# Side-chain replacements in a nanobody against VapC9

The target is an archaeal VapC9 PIN-like domain-containing protein.

Target sequence: MTLILPDTNILLWPFNGGPDIVEELSQLLPQSQIEIADCVLRELKLLTIPEAKAALSLFKTFPIHNLGEGSADDLLFNAANNGAVIVTNDAELIKRLKDAKFPVARPRGRYKLELIGWVGVQK

Starting nanobody, numbered sequentially: EVQLVESGGGVVQPGGSLRLSCAASGFTVGDYGMYWYRQAAGIERELIASIFRGDFAAYVKSVKGRFTISRDNSENTMYLQMNSLRAEDTGLYYCAKRSGPYGDGKFDYHDYKVYWGQGTLVTVSS

Predicted structure:
Amino acid sequence: MTLILPDTNILLWPFNGGPDIVEELSQLLPQSQIEIADCVLRELKLLTIPEAKAALSLFKTFPIHNLGEGSADDLLFNAANNGAVIVTNDAELIKRLKDAKFPVARPRGRYKLELIGWVGVQK
Amino acid sequence: EVQLVESGGGVVQPGGSLRLSCAASGFTVGDYGMYWYRQAAGIERELIASIFRGDFAAYVKSVKGRFTISRDNSENTMYLQMNSLRAEDTGLYYCAKRSGPYGDGKFDYHDYKVYWGQGTLVTVSS
Repeated sequence: MTLILPDTNILLWPFNGGPDIVEELSQLLPQSQIEIADCVLRELKLLTIPEAKAALSLFKTFPIHNLGEGSADDLLFNAANNGAVIVTNDAELIKRLKDAKFPVARPRGRYKLELIGWVGVQK
Repeated sequence: EVQLVESGGGVVQPGGSLRLSCAASGFTVGDYGMYWYRQAAGIERELIASIFRGDFAAYVKSVKGRFTISRDNSENTMYLQMNSLRAEDTGLYYCAKRSGPYGDGKFDYHDYKVYWGQGTLVTVSS
């Protein structure tokens, strides 16, 4: 069972015209579980826009993954070092993950996710 | 050009029903999240219902179970079915669509605008 940790913007994406990321991730990584990093939850709570409220409501029932204090990018990178698949479109974080040979899922166009990297790649 | 036109407001007795429509142009309602807001006198506009891609709907507690948001892609129209209306539901009802960069998962709320309709007045009076 592969752990998937989306960043804040990925959780907002379905509410900004993007896809159902739960469905897209289940198709991309069939033996996986989405959890919400505590740092990502904190970022969502600070946003005052309707999409953040909707994301909080939808994802509040998902398991919380405790990463502790620090920058979200560093915490998510460390989680990838421990085997998590990160979902992000932050180019700097994607580069860090790829350089370390960690898999990462990222948006492809308006409605799709693609998996980049070694582990979990399906041919 | 994005345009949103609400209709269906009116005067109704408590316990009654109304169906609001939001006709959209300049985009396809089925491809994006869309929202209903309402504004009572002396209060800021409040989000009351959202419909997202895949027809996921979300409601605030005060309307959940009484209001239903829906859309019809063939008519490019969003609806709000309002049942069991109460006096506190009186207000100006707006449909809304946000602008901004979609597609690749980037999100920056500083670049976003909200496109509003003109509003349609709902009066619930005993």

All structures and effects on binding here are computed predictions, not measurements.

## Variant 1

Q: Binder Phe107 packs against target Leu12, Asn16 and Ile49, and binder Tyr109 against target Leu47. Is Phe107Tyr with Tyr109Phe favourable for predicted binding?

A: No, it is unfavourable, and no reliable pose emerges. The pair moves a hydroxyl between two CDR3 rings, so either its arrival or its removal may be costly.

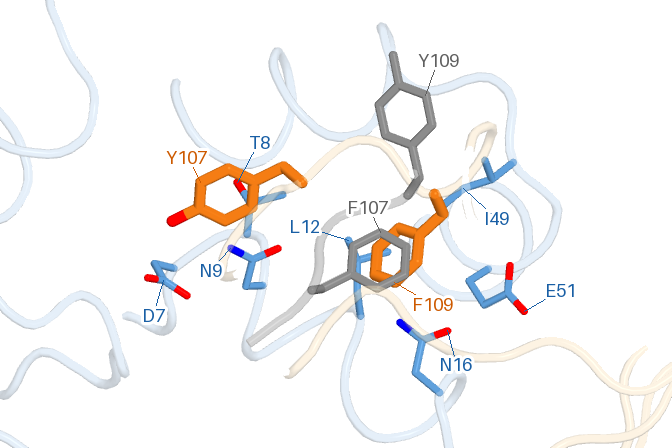
Phe107Tyr and Tyr109Phe, with old side chains gray, new ones orange and target residues, including Leu12, Asn16 and Ile49, blue. Here and below, any dashes link polar atoms that lie close in one sampled model; the text goes by what most predictions agree on, which may be fewer bonds.

## Variant 2

Q: Binder Tyr102 rests on target Asn16. Would Tyr102Phe improve on the incumbent, still the starting design?

A: No, it is a predicted setback, with an uncertain pose. The hydroxyl may help in this sequence context.

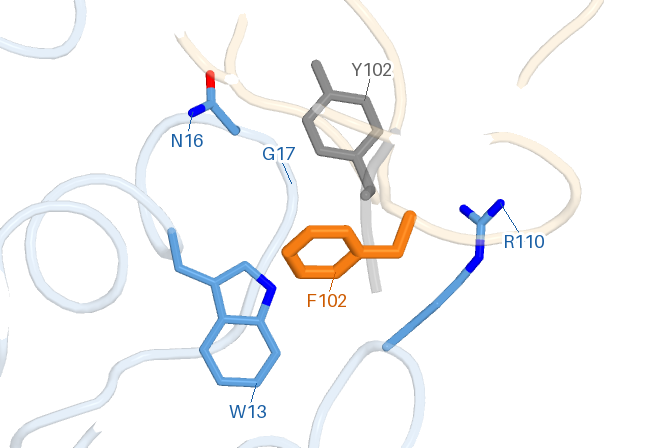
Tyr102Phe with target Trp13, Asn16, Gly17 and Arg110.

## Variant 3

Q: Binder Arg53 touches target Tyr111, and binder Tyr102 target Asn16. How does predicted affinity respond to Arg53Tyr with Tyr102Phe?

A: It rises sharply, making this the incumbent. Tyr53 meets target Gly17, Phe102 keeps the Asn16 contact, and binder Phe56 gains target Phe15. Only Arg53Tyr separates this from variant 2, so it earns the credit. A neutral ring may suit the neighbourhood of target Arg110 better than another positive charge.

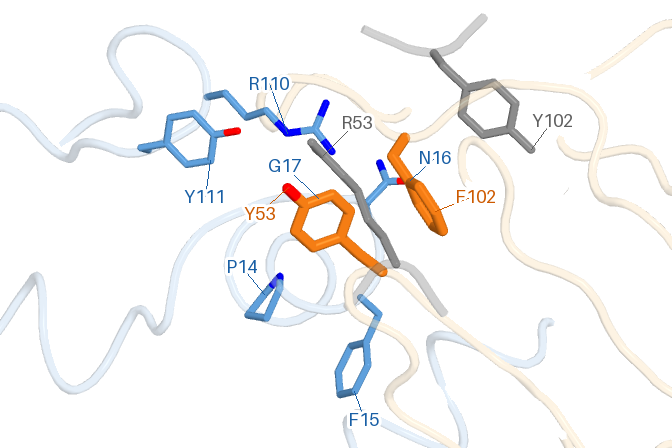
Arg53Tyr and Tyr102Phe with target Asn16, Gly17, Arg110 and Tyr111.

## Variant 4

Q: Binder Tyr53 and Phe102 lie against target Gly17 and Asn16, respectively. Would Tyr53His with Phe102Ser mature affinity?

A: No, predicted affinity erodes badly, and the binder cannot be placed reliably. Smaller, more polar side chains probably cover this patch less well.

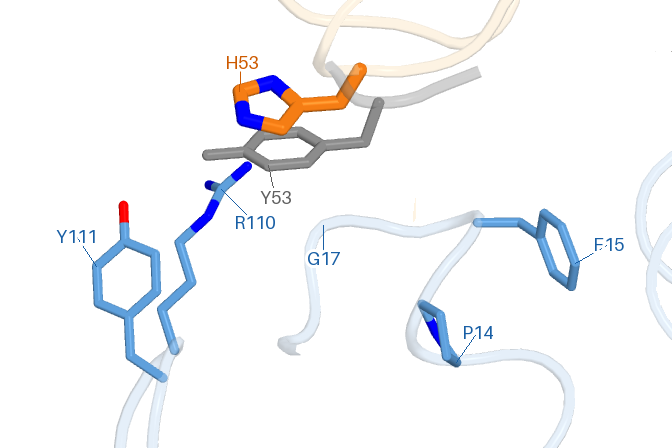
Tyr53His with target Phe15, Gly17 and Tyr111.

## Variant 5

Q: Binder Asp55 has no stable contact, while Arg98 forms a salt bridge with target Glu51 and a hydrogen bond to target Asn16. Is Asp55Gly with Arg98Asn favourable?

A: No, the prediction is strongly unfavourable, without a dependable pose. Short, neutral asparagine cannot keep the salt bridge, a likely cost, though glycine may also loosen CDR2.

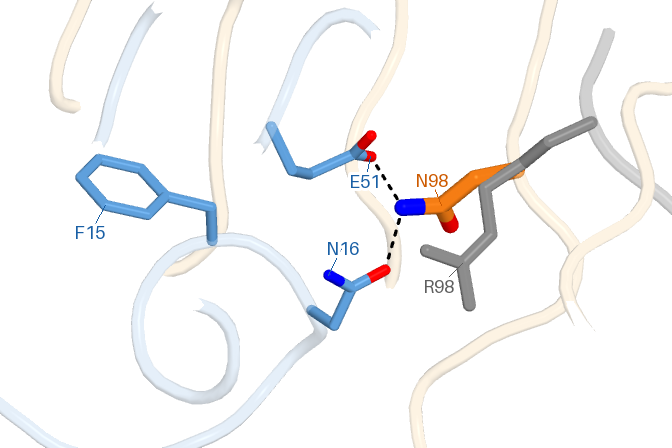
Arg98Asn with target Phe15, Asn16 and Glu51.

## Variant 6

Q: Binder Tyr35 touches target Pro50 and hydrogen-bonds to Glu51, while binder Phe102 meets target Asn16. Would Tyr35Asn with Phe102Leu improve on the incumbent?

A: No, a large setback is predicted, and the pose is unresolved. Asparagine may be too short to reach Glu51, but two rings vanish together, so neither takes the blame alone.

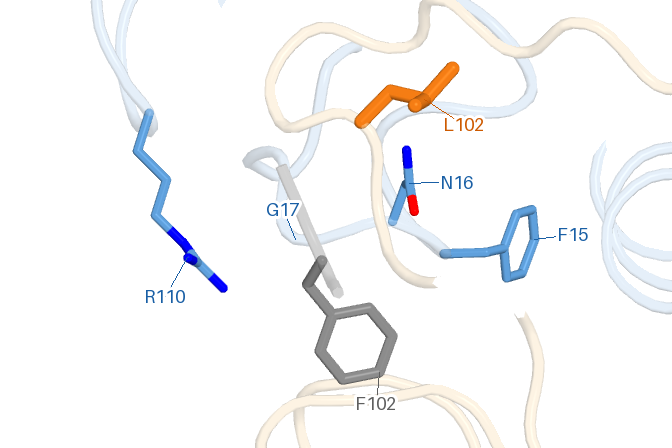
Phe102Leu with target Phe15, Asn16 and Gly17.

## Variant 7

Q: Binder Lys106 grazes target Asn89, and binder Asp108 has no lasting contact. What do Lys106Pro and Asp108Asn do to predicted affinity?

A: It rises, and both are carried forward. Pro106 packs against target Trp13, Asn89 and Pro107, while Asn108 brushes target Asn9. Binder Gly105 gains a backbone hydrogen bond to target Asn16. Proline may stiffen CDR3 in a useful shape, although removing two charges could also matter.

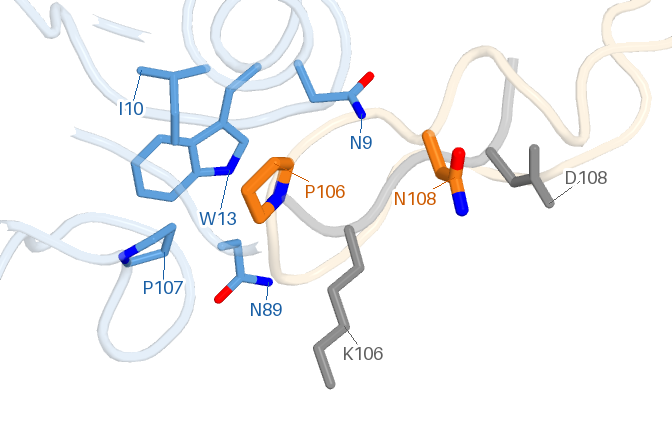
Lys106Pro and Asp108Asn with target Asn9, Trp13, Asn89 and Pro107.

## Variant 8

Q: Binder Pro106 sits against target Trp13, Asn89 and Pro107, and binder Phe107 against target Leu12, Asn16, Ile49 and Glu51. Would Pro106Ser with Phe107Ser mature affinity?

A: No, modelled affinity erodes. Ser106 holds no contact, Ser107 only skims target Asn9, and binder Gly105 loses its hydrogen bond. The serines probably bury too little nonpolar surface.

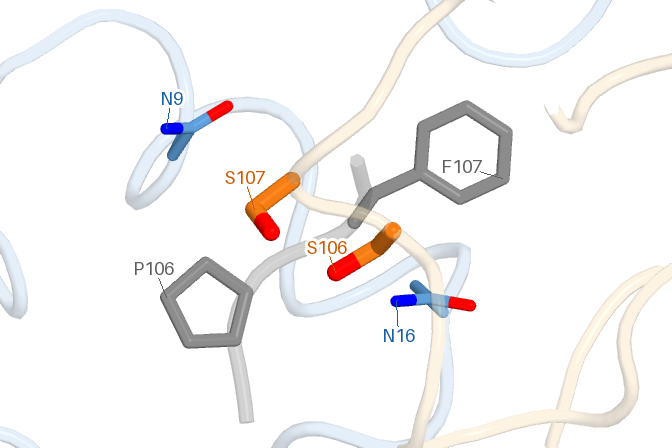
Pro106Ser and Phe107Ser with target Asn9 and Asn16.

## Variant 9

Q: Binder Tyr53 touches target Gly17 and hydrogen-bonds to Tyr111, while binder Pro106 occupies the target's Trp13 patch. Is Tyr53Gly with Pro106Ser favourable?

A: No, it is predicted to be very unfavourable, with no trustworthy pose. Both replacements remove packing surface and add backbone freedom, which may unsettle two loops at once.

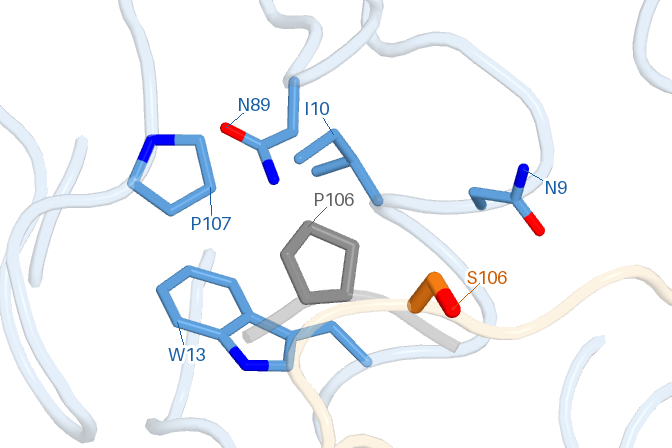
Pro106Ser with target Trp13, Asn89 and Pro107.

## Variant 10

Q: Binder Tyr109 contacts target Thr8, Asn9, Leu12 and Leu47, with a backbone hydrogen bond to Asn9. Binder Pro106 covers the Trp13 patch. Would Pro106Leu with Tyr109Met beat the incumbent?

A: No, it is a major computed setback. The pose shifts, Leu106 makes no consistent contact, and Met109 lies on target Ile49 instead. Shape seems to matter here beyond hydrophobicity alone.

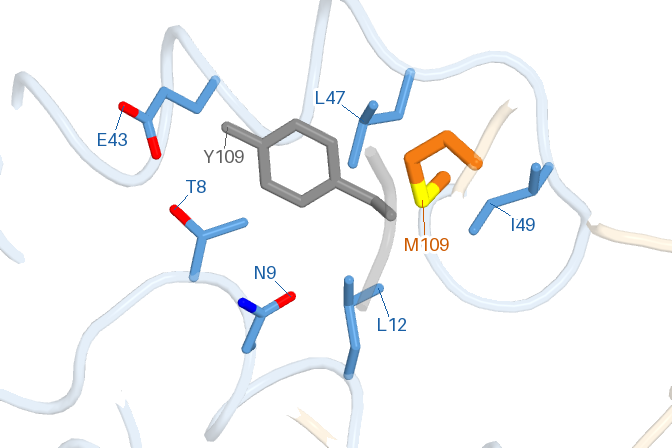
Tyr109Met with target Thr8, Asn9, Leu12, Leu47 and Ile49.

## Variant 11

Q: Binder Phe52 packs against target Phe15, Pro50, Glu51 and Ala54. How does Phe52Met change predicted affinity?

A: It falls steeply. Methionine keeps the other partners but loses Pro50. A flexible chain probably fills this largely nonpolar site less well than a broad, rigid ring.

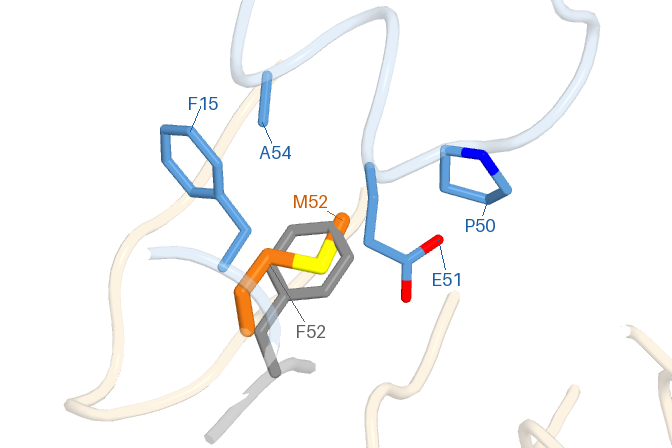
Phe52Met with target Phe15, Pro50, Glu51 and Ala54.

## Variant 12

Q: Binder Asp104 leans on target Arg110, and binder Pro106 on the Trp13 patch. Would Asp104Ser with Pro106Gly mature affinity?

A: No, expected affinity erodes. Ser104 and Gly106 merely graze target Asn16 and Asn89, respectively, and binder Gly105 loses its hydrogen bond. Lost charge pairing, a floppier loop or both could be responsible.

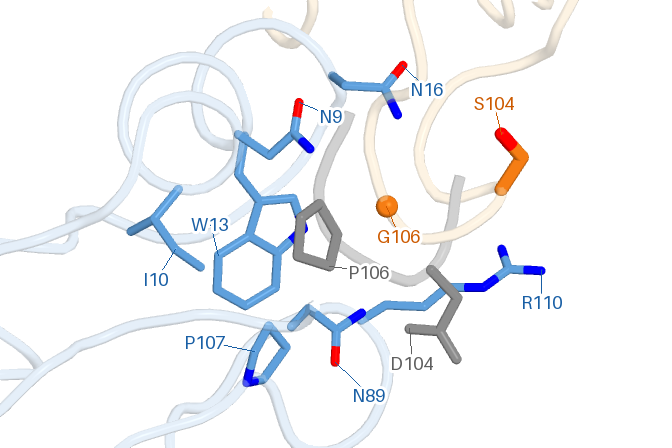
Asp104Ser and Pro106Gly with target Trp13, Asn16, Asn89 and Arg110.

## Variant 13

Q: Binder Ala58, in CDR2, has no regular target partner. Is Ala58Tyr favourable?

A: Yes, it is predicted to be favourable and joins the incumbent. Tyr58 reaches target Lys53, Ala54 and Ser57, probably covering helix surface that alanine cannot. CDR3 also adjusts: Phe102 gains target Gly17 and Phe107 gains target Asn9 and Ile10, while Pro106 leaves target Trp13 and Asn89.

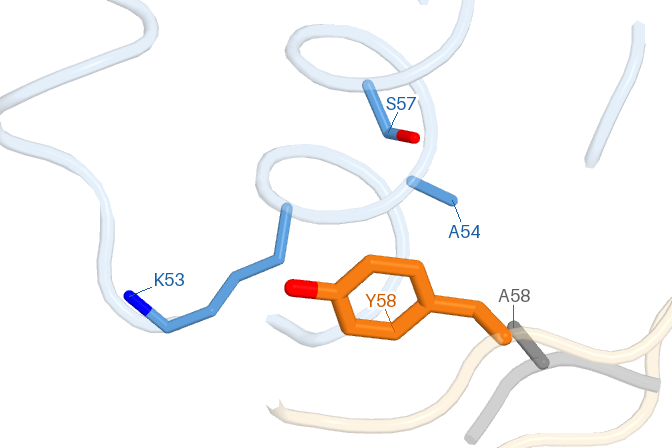
Ala58Tyr with target Lys53, Ala54 and Ser57.

## Variant 14

Q: Binder Gly54 and Gly100 make no persistent target contact. Would Gly54Arg with Gly100Asn improve on the incumbent?

A: No, the predicted setback is large. Neither new side chain engages, and binder Phe107 loses target Ile10, Trp13 and Asn89. One or both glycines may permit loop shapes that larger residues disfavour.

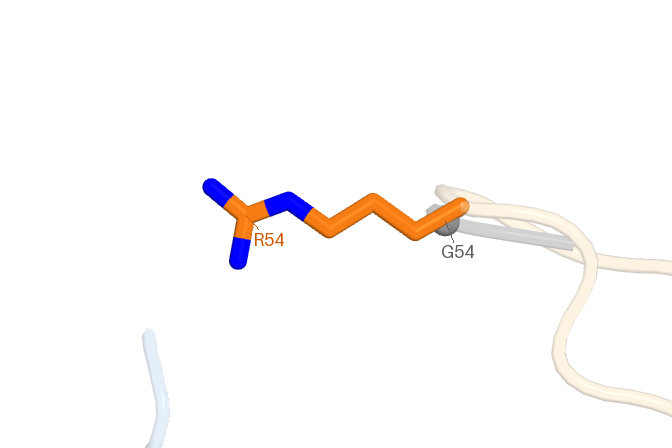
Gly54Arg, with no target residue near enough to draw.

## Variant 15

Q: Binder His110, in CDR3, lacks a stable target contact. What happens to predicted affinity with His110Arg?

A: It falls sharply. The arginine finds no partner either. Binder Pro106 regains the Trp13 patch, but Phe102 loses target Gly17 and Phe107 loses target Asn9 and Ile10. The harm appears indirect, perhaps through loop rearrangement.

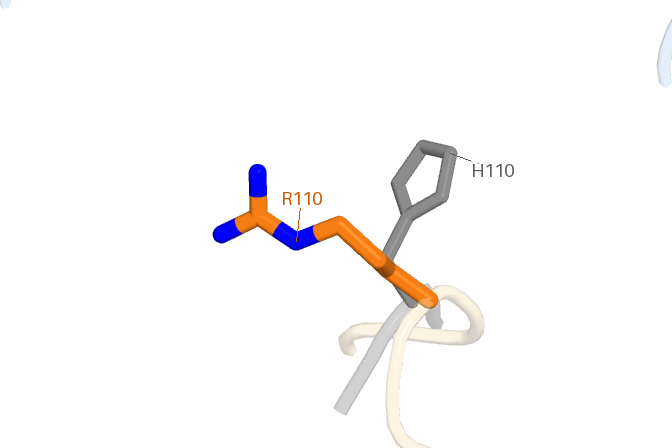
Binder His110Arg, with no target residue within drawing range.

## Variant 16

Q: Binder Asn108 lightly brushes target Asn9. Would Asn108Tyr mature affinity?

A: No, computed affinity erodes. Tyr108 finds no lasting partner. Binder Gly105 and Pro106 gain contacts, but Phe102 again loses target Gly17, and Phe107 target Asn9 and Ile10. This suggests that the seating of these rings matters more than contacts gained nearby.

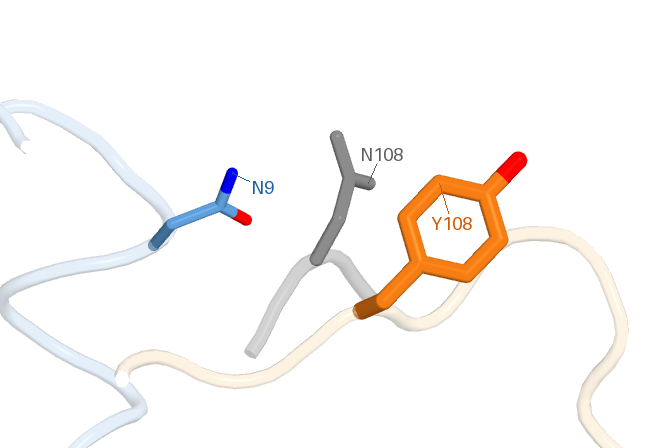
Asn108Tyr with target Asn9.

## Variant 17

Q: Binder Gly54 has no consistent contact, while Asp104 now forms a salt bridge with target Arg110. Is Gly54Arg with Asp104Ser favourable?

A: No, the prediction is strongly unfavourable. Neither new residue engages, and binder Tyr109 and Tyr112 lose hydrogen bonds to target Asn9 and Asn16, respectively, though Tyr112 gains one to target Glu51. The broken salt bridge is a plausible cause, but Gly54Arg, shared with variant 14, may contribute.

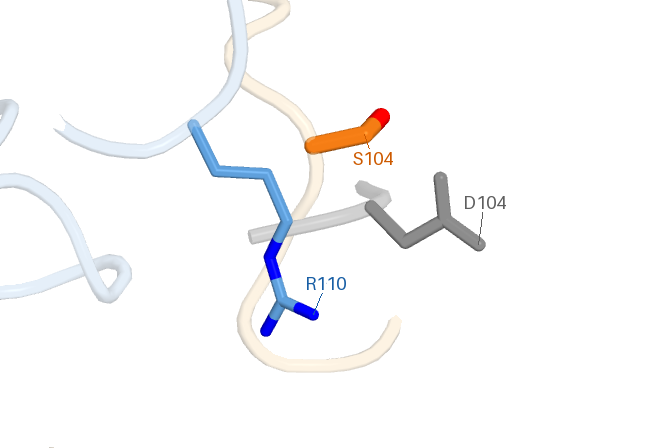
Asp104Ser with target Arg110.

## What this target wants

The best design is variant 13, which carries Arg53Tyr, Ala58Tyr, Tyr102Phe, Lys106Pro and Asp108Asn. It is predicted to bind far better than the start, with a confidently modelled interface.

Final sequence: EVQLVESGGGVVQPGGSLRLSCAASGFTVGDYGMYWYRQAAGIERELIASIFYGDFAYYVKSVKGRFTISRDNSENTMYLQMNSLRAEDTGLYYCAKRSGPFGDGPFNYHDYKVYWGQGTLVTVSS

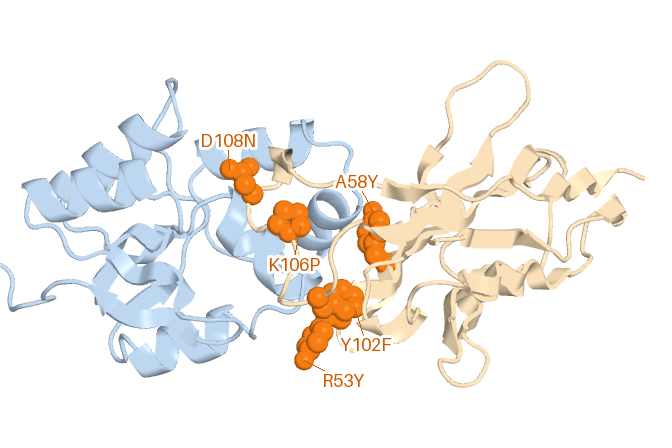
The final complex, with the target pale blue, the binder pale orange and side chains that differ from the start as orange spheres.

The predictions favour a binder rich in aromatic rings. In CDR2, Phe52 covers target Phe15 and Pro50, Tyr53 meets target Gly17, and Tyr58 lies along the target helix at Lys53, Ala54 and Ser57. These have the clearest support, since a comparison isolates each. In CDR3, Phe102 rests on target Asn16 and Gly17, Phe107 on the target surface around Ile10 and Trp13, and Tyr109 around target Asn9 and Leu12.

Paired replacements suggest, less firmly, keeping the polar anchors: binder Tyr35 and Arg98 facing target Glu51, and acidic Asp104 facing target Arg110. Proline appears preferred at binder position 106, perhaps for loop shape, since it ends without a stable contact.

The predictions disfavour trading interface rings for small or flexible side chains. They also caution against extra bulk at binder Gly54, Gly100, Asn108 and His110, which hardly meet the target but may position the residues that do.